A phenylalanine near the end of the target chain juts from a largely helical site rich in leucine and methionine and edged with charged side chains. The target is a domain-sized sequence from a bacterial citrate/2-methylcitrate synthase, and the binder is a 67-residue miniprotein with three helices. All structures and binding effects here are computed predictions, not laboratory measurements.

Target sequence: MHPRVVLVLRRQLAEKSTFLEVAYLLVHGTLPTKAEYDAWVHEITYHTFVHENVRGFMQGFRYDAHPMGMLMASVGALSTFYPDARNIADAENRHMQIVRMIAKMPTLGAWAFRHAQGKPYIYPDNELSYTENFLSMLFKM

Starting binder: SSSFEKKLLLIPLVVLYALLEAAYKILNSDDPEFKKIIEDKEKNIKKFKKFKKDFKKNAIKEIEKLL

A model of the two together, with the target as the first chain:
């Protein structure tokens, strides 16, 4: 990503860096400590990639498919790649499914936007923050 | 449908909408350096605004089904 774009994104996102903090609050019911937040960010970052078969599945929709319908179907397709997701009695498996969904939803959302425009999908880049990655996937910046 | 299943979908939808709002604000930025990088800014803003508006409407419907 161009260095000037990084500077602009940081300026615009300075007050928005709390997206993952809000996600933590919604999952856990409390705001994270700094240590909990740092571990949370690391955990989300490790799960950003979407399986190629999900990408292929999304490519099969009509160009005029309704984005929310496409998104919901893709969430279902994503779940088929994680056999432990069936074990909802296990707290660790429940946690991992929530982490996966928060991490991958921006990718699915950006791909739905690209699909509606007939444009190629853009892969996530692990060198980018959560929000920077979303913008990169939306607009190929 | 369990509390877990509601959290599994509800939370990512809320986060995605918040990201769409942030992206829209950035796309509308008057920053000269940002303007130089985005091709077809007016066209991209118009298409993104429609996508975001439609997403909000339909995300609310999905959330209402969960509650």

That phenylalanine is target Phe139, initially contacted by binder Leu27 and Phe48. Each mutant is built on the current lead, the best design so far, and compared with it. Mutations always refer to the binder.

## V15M

Val15, in the binder's first helix, rests against target Ala23 and Tyr130. Methionine is predicted to leave binding about the same, and the starting design remains the current lead. The longer chain keeps both contacts and reaches target Phe19, without evident benefit.

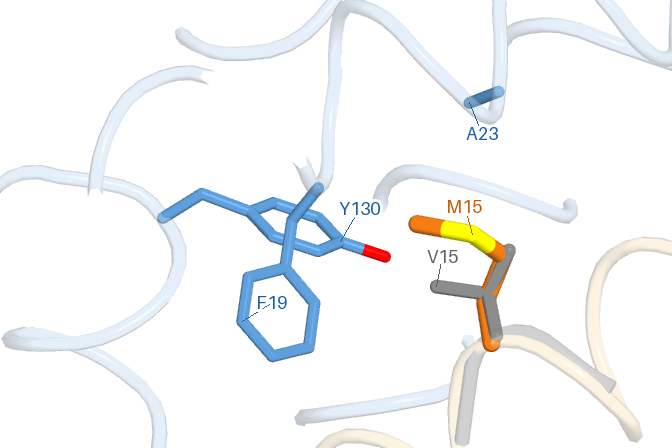
V15M beside target Phe19, Ala23 and Tyr130, with the old side chain gray, the new one orange and target residues blue. Here and below, any dashes link polar atoms that lie close in one sampled model; the text goes by what most predictions agree on, which may be fewer bonds.

## P12G

Binder Pro12 sits within the first helix, against target Met101, Ile102 and Met105. The mutation is predicted to strengthen binding, and this mutant becomes the current lead. Gly12 only grazes the two methionines, while binder Ile11 gains target Ile98 and a few contacts elsewhere lapse. Removing the ring may relieve crowding, or help the helix by restoring the backbone NH that proline lacks.

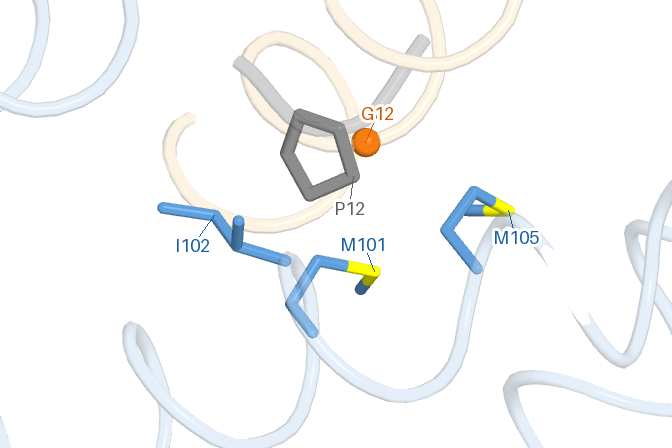
P12G with target Met101, Ile102 and Met105.

## Y17A

Tyr17, in the binder's first helix, has no lasting contact with the target. Predicted binding is essentially unchanged with alanine, so the current lead stays. Ala17 makes no contact either, suggesting that the ring contributes little to the interface.

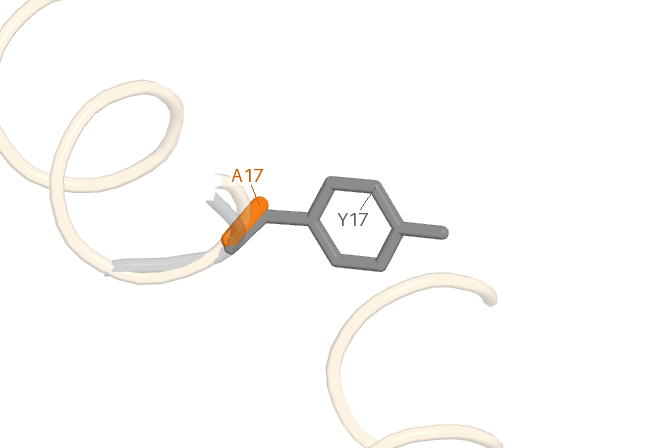
Y17A, with no target residue near enough to be drawn.

## G12Q/L27M/N44Q

In the binder's first helix, Gly12 skims target Met101 and Met105, and Leu27 meets target Phe139. Asn44, in the third helix, brushes target Gln117, Lys119 and Phe139. Together the mutations are predicted to weaken binding and are dropped.

Gln12 lies against both methionines and hydrogen-bonds to the backbone of target Met101, while Met27 and Gln44 both contact target Phe139. However, binder Leu8 and Ile11 lose target Gln97 and Ile98, respectively. Refilling position 12 may displace the helix, though no single mutation can be blamed.

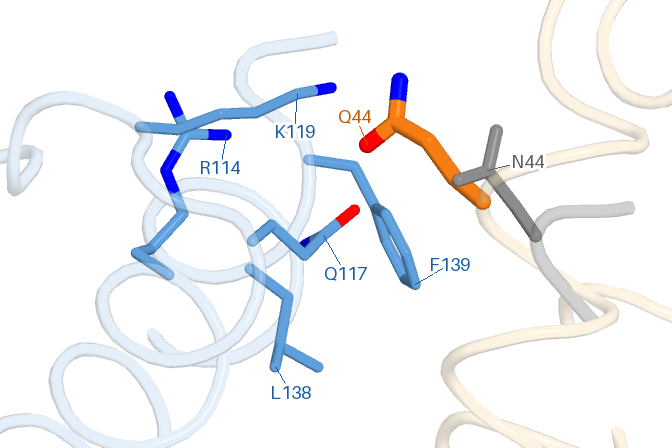
N44Q among target Arg114, Gln117, Lys119, Leu138 and Phe139.

## A18G

Binder Ala18, in the first helix, leans on target Phe19. Glycine has no appreciable predicted effect on binding and is not kept. It scarcely reaches the ring, so the methyl contact appears dispensable.

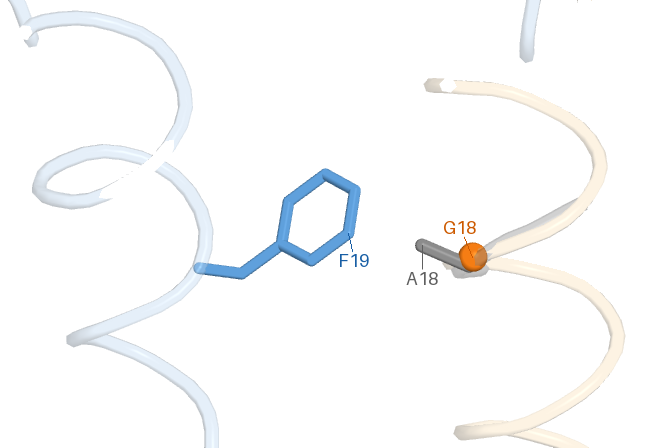
A18G next to target Phe19.

## D54L

Asp54, in the binder's third helix, makes no persistent target contact. Leucine is predicted to weaken binding, leaving the current lead in place. Leu54 just brushes target His66, and binder Glu62 loses target Met68. Trading a charge for a hydrophobic group that finds little to bury against may be the cost.

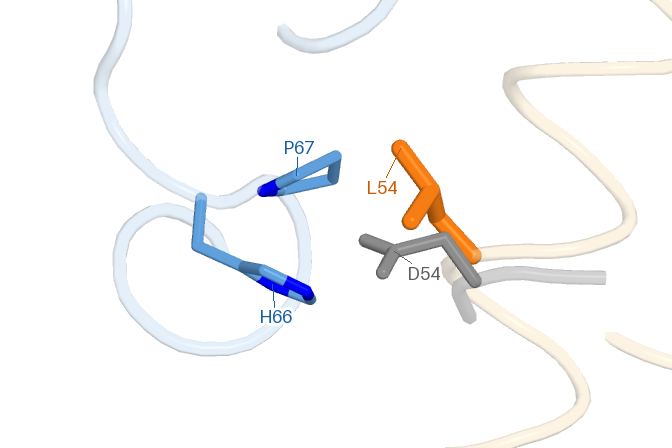
D54L near target His66 and Pro67.

## S1N/N44Q/N58G

Ser1, at the binder's tip, grazes target Ile88. In the third helix, Asn44 lightly meets target Gln117, Lys119 and Phe139, and Asn58 rests on target His66 and Met68. The combination is predicted to bind about as well as the current lead and is set aside.

Asn1 settles against target Ile88, Gln44 stays loosely engaged, and Gly58 nearly lets go of its partners. These positions may be tolerant, or small gains and losses may cancel.

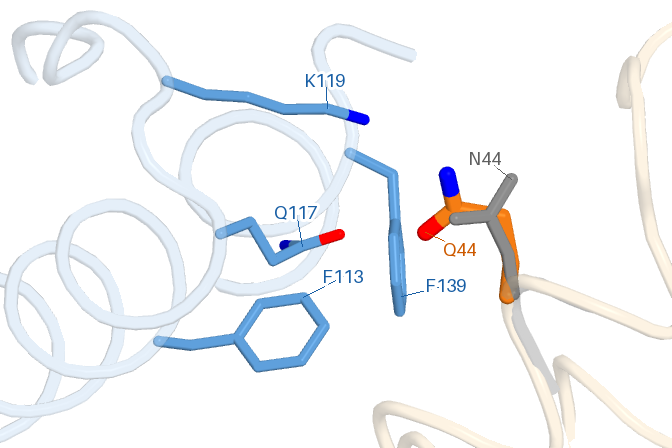
N44Q with target Phe113, Gln117, Lys119 and Phe139.

## L9E/E33D/F51L

Binder Leu9, in the first helix, contacts target Met72, while Glu33 in the second has no stable partner. Phe51, in the third, nestles against target Pro67, Ala112 and Phe113. This mutant is predicted to weaken binding greatly and is discarded.

Glu9 still meets target Met72, now placing a charge against a nonpolar side chain, and Asp33 remains unengaged. Leu51 retains only target Phe113. Both the misplaced charge and the lost aromatic packing are plausible causes, but their shares cannot be separated.

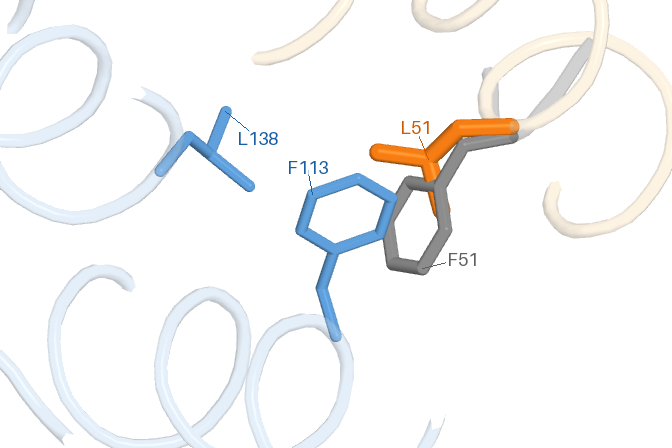
F51L with target Phe113 and Leu138, the old binder laid onto the new pose.

## L9Y/L20F/L27S

Three leucines of the binder's first helix change: Leu9 touches target Met72, Leu20 target Phe134, and Leu27 target Phe139. The mutations are predicted to weaken binding sharply, so the current lead stands.

Tyr9 keeps its partner and Phe20 adds target Gly109, but the small, polar Ser27 loses hold of the target. Uncovering target Phe139 could be costly, as could fitting two rings into spaces that suited leucine. A new hydrogen bond from binder Asn44 to target Lys119 does not compensate.

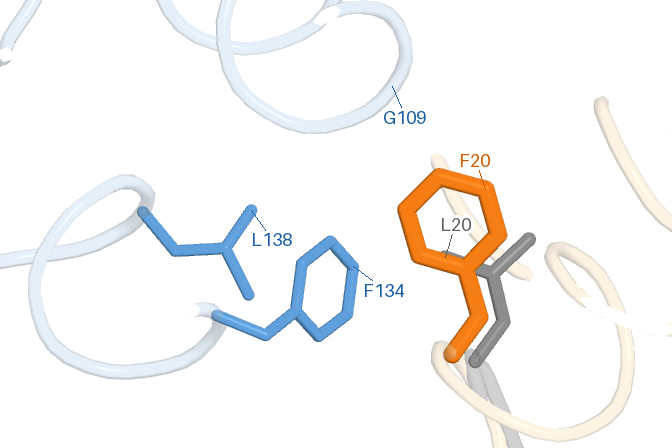
L20F among target Gly109, Phe134 and Leu138.

## E33V

Glu33, in the binder's second helix, has no consistent target contact in the current lead. Valine makes little difference to predicted binding and is not adopted. It finds no partner either, so the charge seems unimportant in this background.

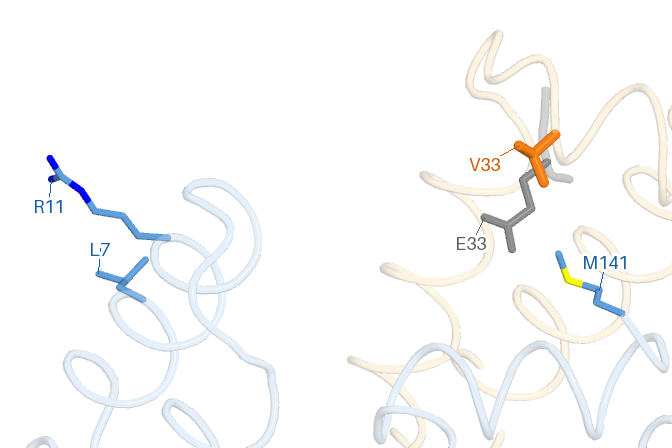
E33V near target Leu7, Arg11 and Met141.

## L8I

Binder Leu8, early in the first helix, lies across target Gln97, Ile98 and Met101. With isoleucine, predicted binding holds level, and the current lead is retained. Ile8 keeps target Gln97 and Met101, although both it and binder Ile11 lose target Ile98. The patch apparently accepts either branched shape.

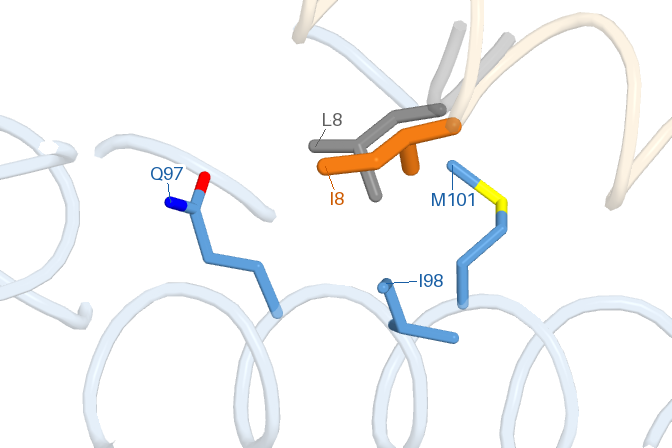
L8I against target Gln97, Ile98 and Met101.

## L19V/N44E/E62T

Leu19, in the binder's first helix, fits against target Pro106, Tyr130 and Phe134. In the third helix, Asn44 skims target Gln117, Lys119 and Phe139, and Glu62 touches target Met68. The set is predicted to strengthen binding, and all three mutations pass into the new current lead.

Val19 keeps the same partners with less bulk. Glu44 forms a salt bridge with target Lys119 and rests on target Phe139, while Thr62 only grazes target Met72. Binder Val15, Leu27 and Phe34 gain target Ile102, Leu135 and Met141, respectively. The charge pair and closer seating may both help, but no mutation is tested alone.

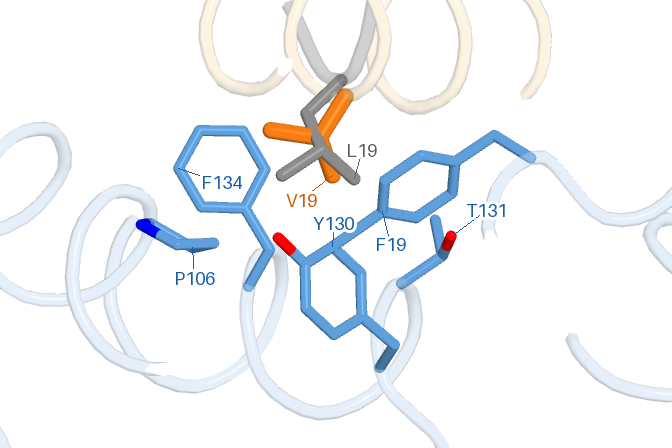
L19V with target Phe19, Pro106, Tyr130, Thr131 and Phe134.

## V14I

Binder Val14, in the first helix, only just reaches target Leu26. Isoleucine is predicted to leave binding much as it is and is not carried forward. Its extra carbon makes fuller contact with that leucine, probably too peripheral to matter.

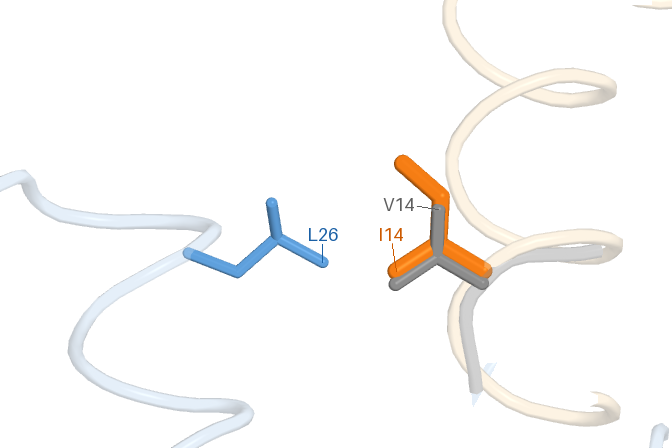
V14I beside target Leu26.

## L67Q

Leu67 ends the binder chain and has no regular contact with the target. Glutamine brings no clear change in predicted binding, and the current lead stays. Gln67 is equally detached, as expected for a terminus outside the interface.

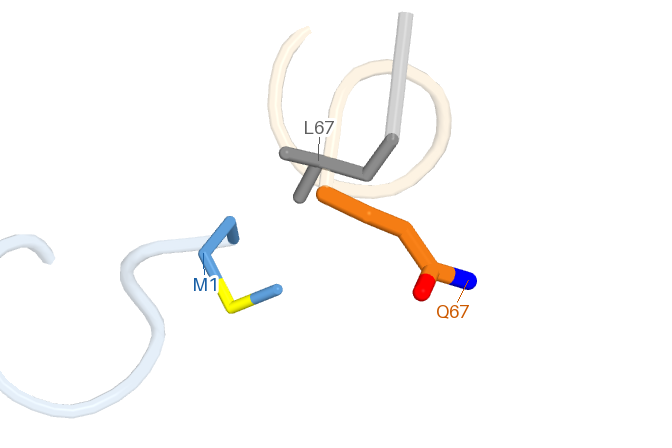
L67Q near target Met1.

## Y17A/I26K/N58T

In the binder's first helix, Tyr17 is free of the target, while Ile26 sits against target Leu13 and Leu135. Asn58, in the third helix, touches target Met68. These mutations are predicted to weaken binding and are not kept.

Ala17 remains free and Thr58 keeps its partner, but Lys26 loses target Leu13 and brings a charge to a leucine patch. Since Y17A alone was neutral earlier, I26K is the likeliest cause, though N58T may contribute.

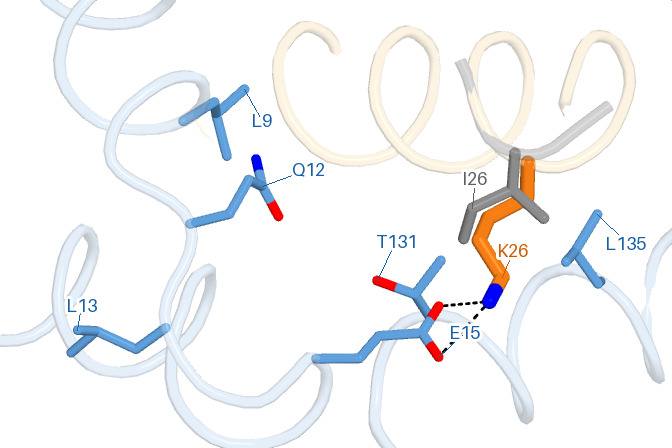
I26K among target Leu9, Gln12, Leu13, Glu15, Thr131 and Leu135.

## E44W

Binder Glu44 pairs with target Lys119 and lies against target Phe139. Tryptophan is predicted to weaken binding, so the glutamate stays. Trp44 contacts target Phe113 and Phe139 but cannot form the salt bridge. Binder Val19 and Leu27 lose target Pro106 and Leu135, respectively, and binder Lys41 loses its hydrogen bond to the backbone of target Phe139. This rim position seems better served by a complementary charge than by aromatic bulk.

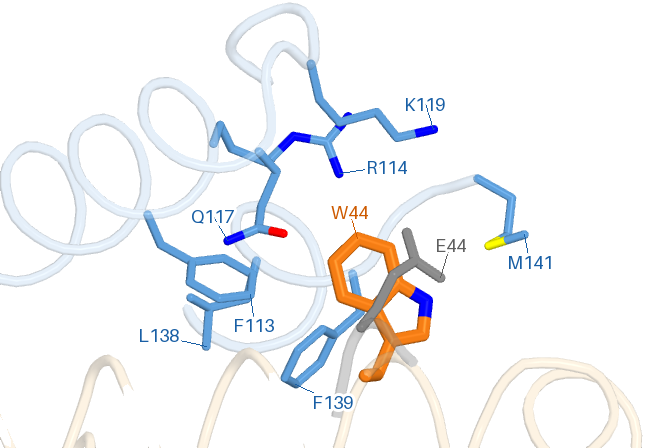
E44W with target Phe113, Gln117, Lys119 and Phe139 among its neighbors.

## What the target favors

The best design overall carries P12G/L19V/N44E/E62T. It is predicted to bind far more strongly than the starting design, with a confidently modelled interface.

Final binder: SSSFEKKLLLIGLVVLYAVLEAAYKILNSDDPEFKKIIEDKEKEIKKFKKFKKDFKKNAIKTIEKLL

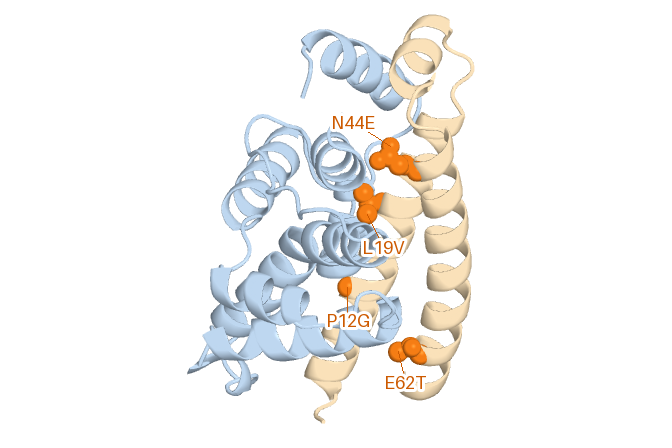
The final complex, with the target pale blue, the binder pale orange and side chains that differ from the start as orange spheres.

The predictions favor a long hydrophobic face on the binder's first helix. Phe4 and Leu8 cover the region around target Ile98, Leu9 meets target Met72, and Leu16, Val19 and Leu20 gather at target Phe134. Ile26 and Leu27 cover target Leu13, Leu135 and Phe139. From the third helix, aromatic Phe48 and Phe51 engage target Phe113. Several of these, including Phe4, Leu16 and Phe48, were never varied, so their role rests on modelled contacts alone.

Two more specific preferences emerge: glycine over proline at binder position 12, facing target Met101 and Met105, and glutamate at position 44, opposite target Lys119. Binder Glu33 also pairs with target Arg4 and Arg11 in the final model, although it was replaceable earlier. Binder positions 8, 14, 15, 17, 18 and 67 tolerate the single substitutions tried.

The predictions argue against leucine at binder position 54 and tryptophan at 44. Less certainly, because the mutations came in groups, they disfavor charge at 9 or 26, aromatic rings at 9 or 20, glutamine at 12, a small polar residue at 27 and loss of the ring at 51.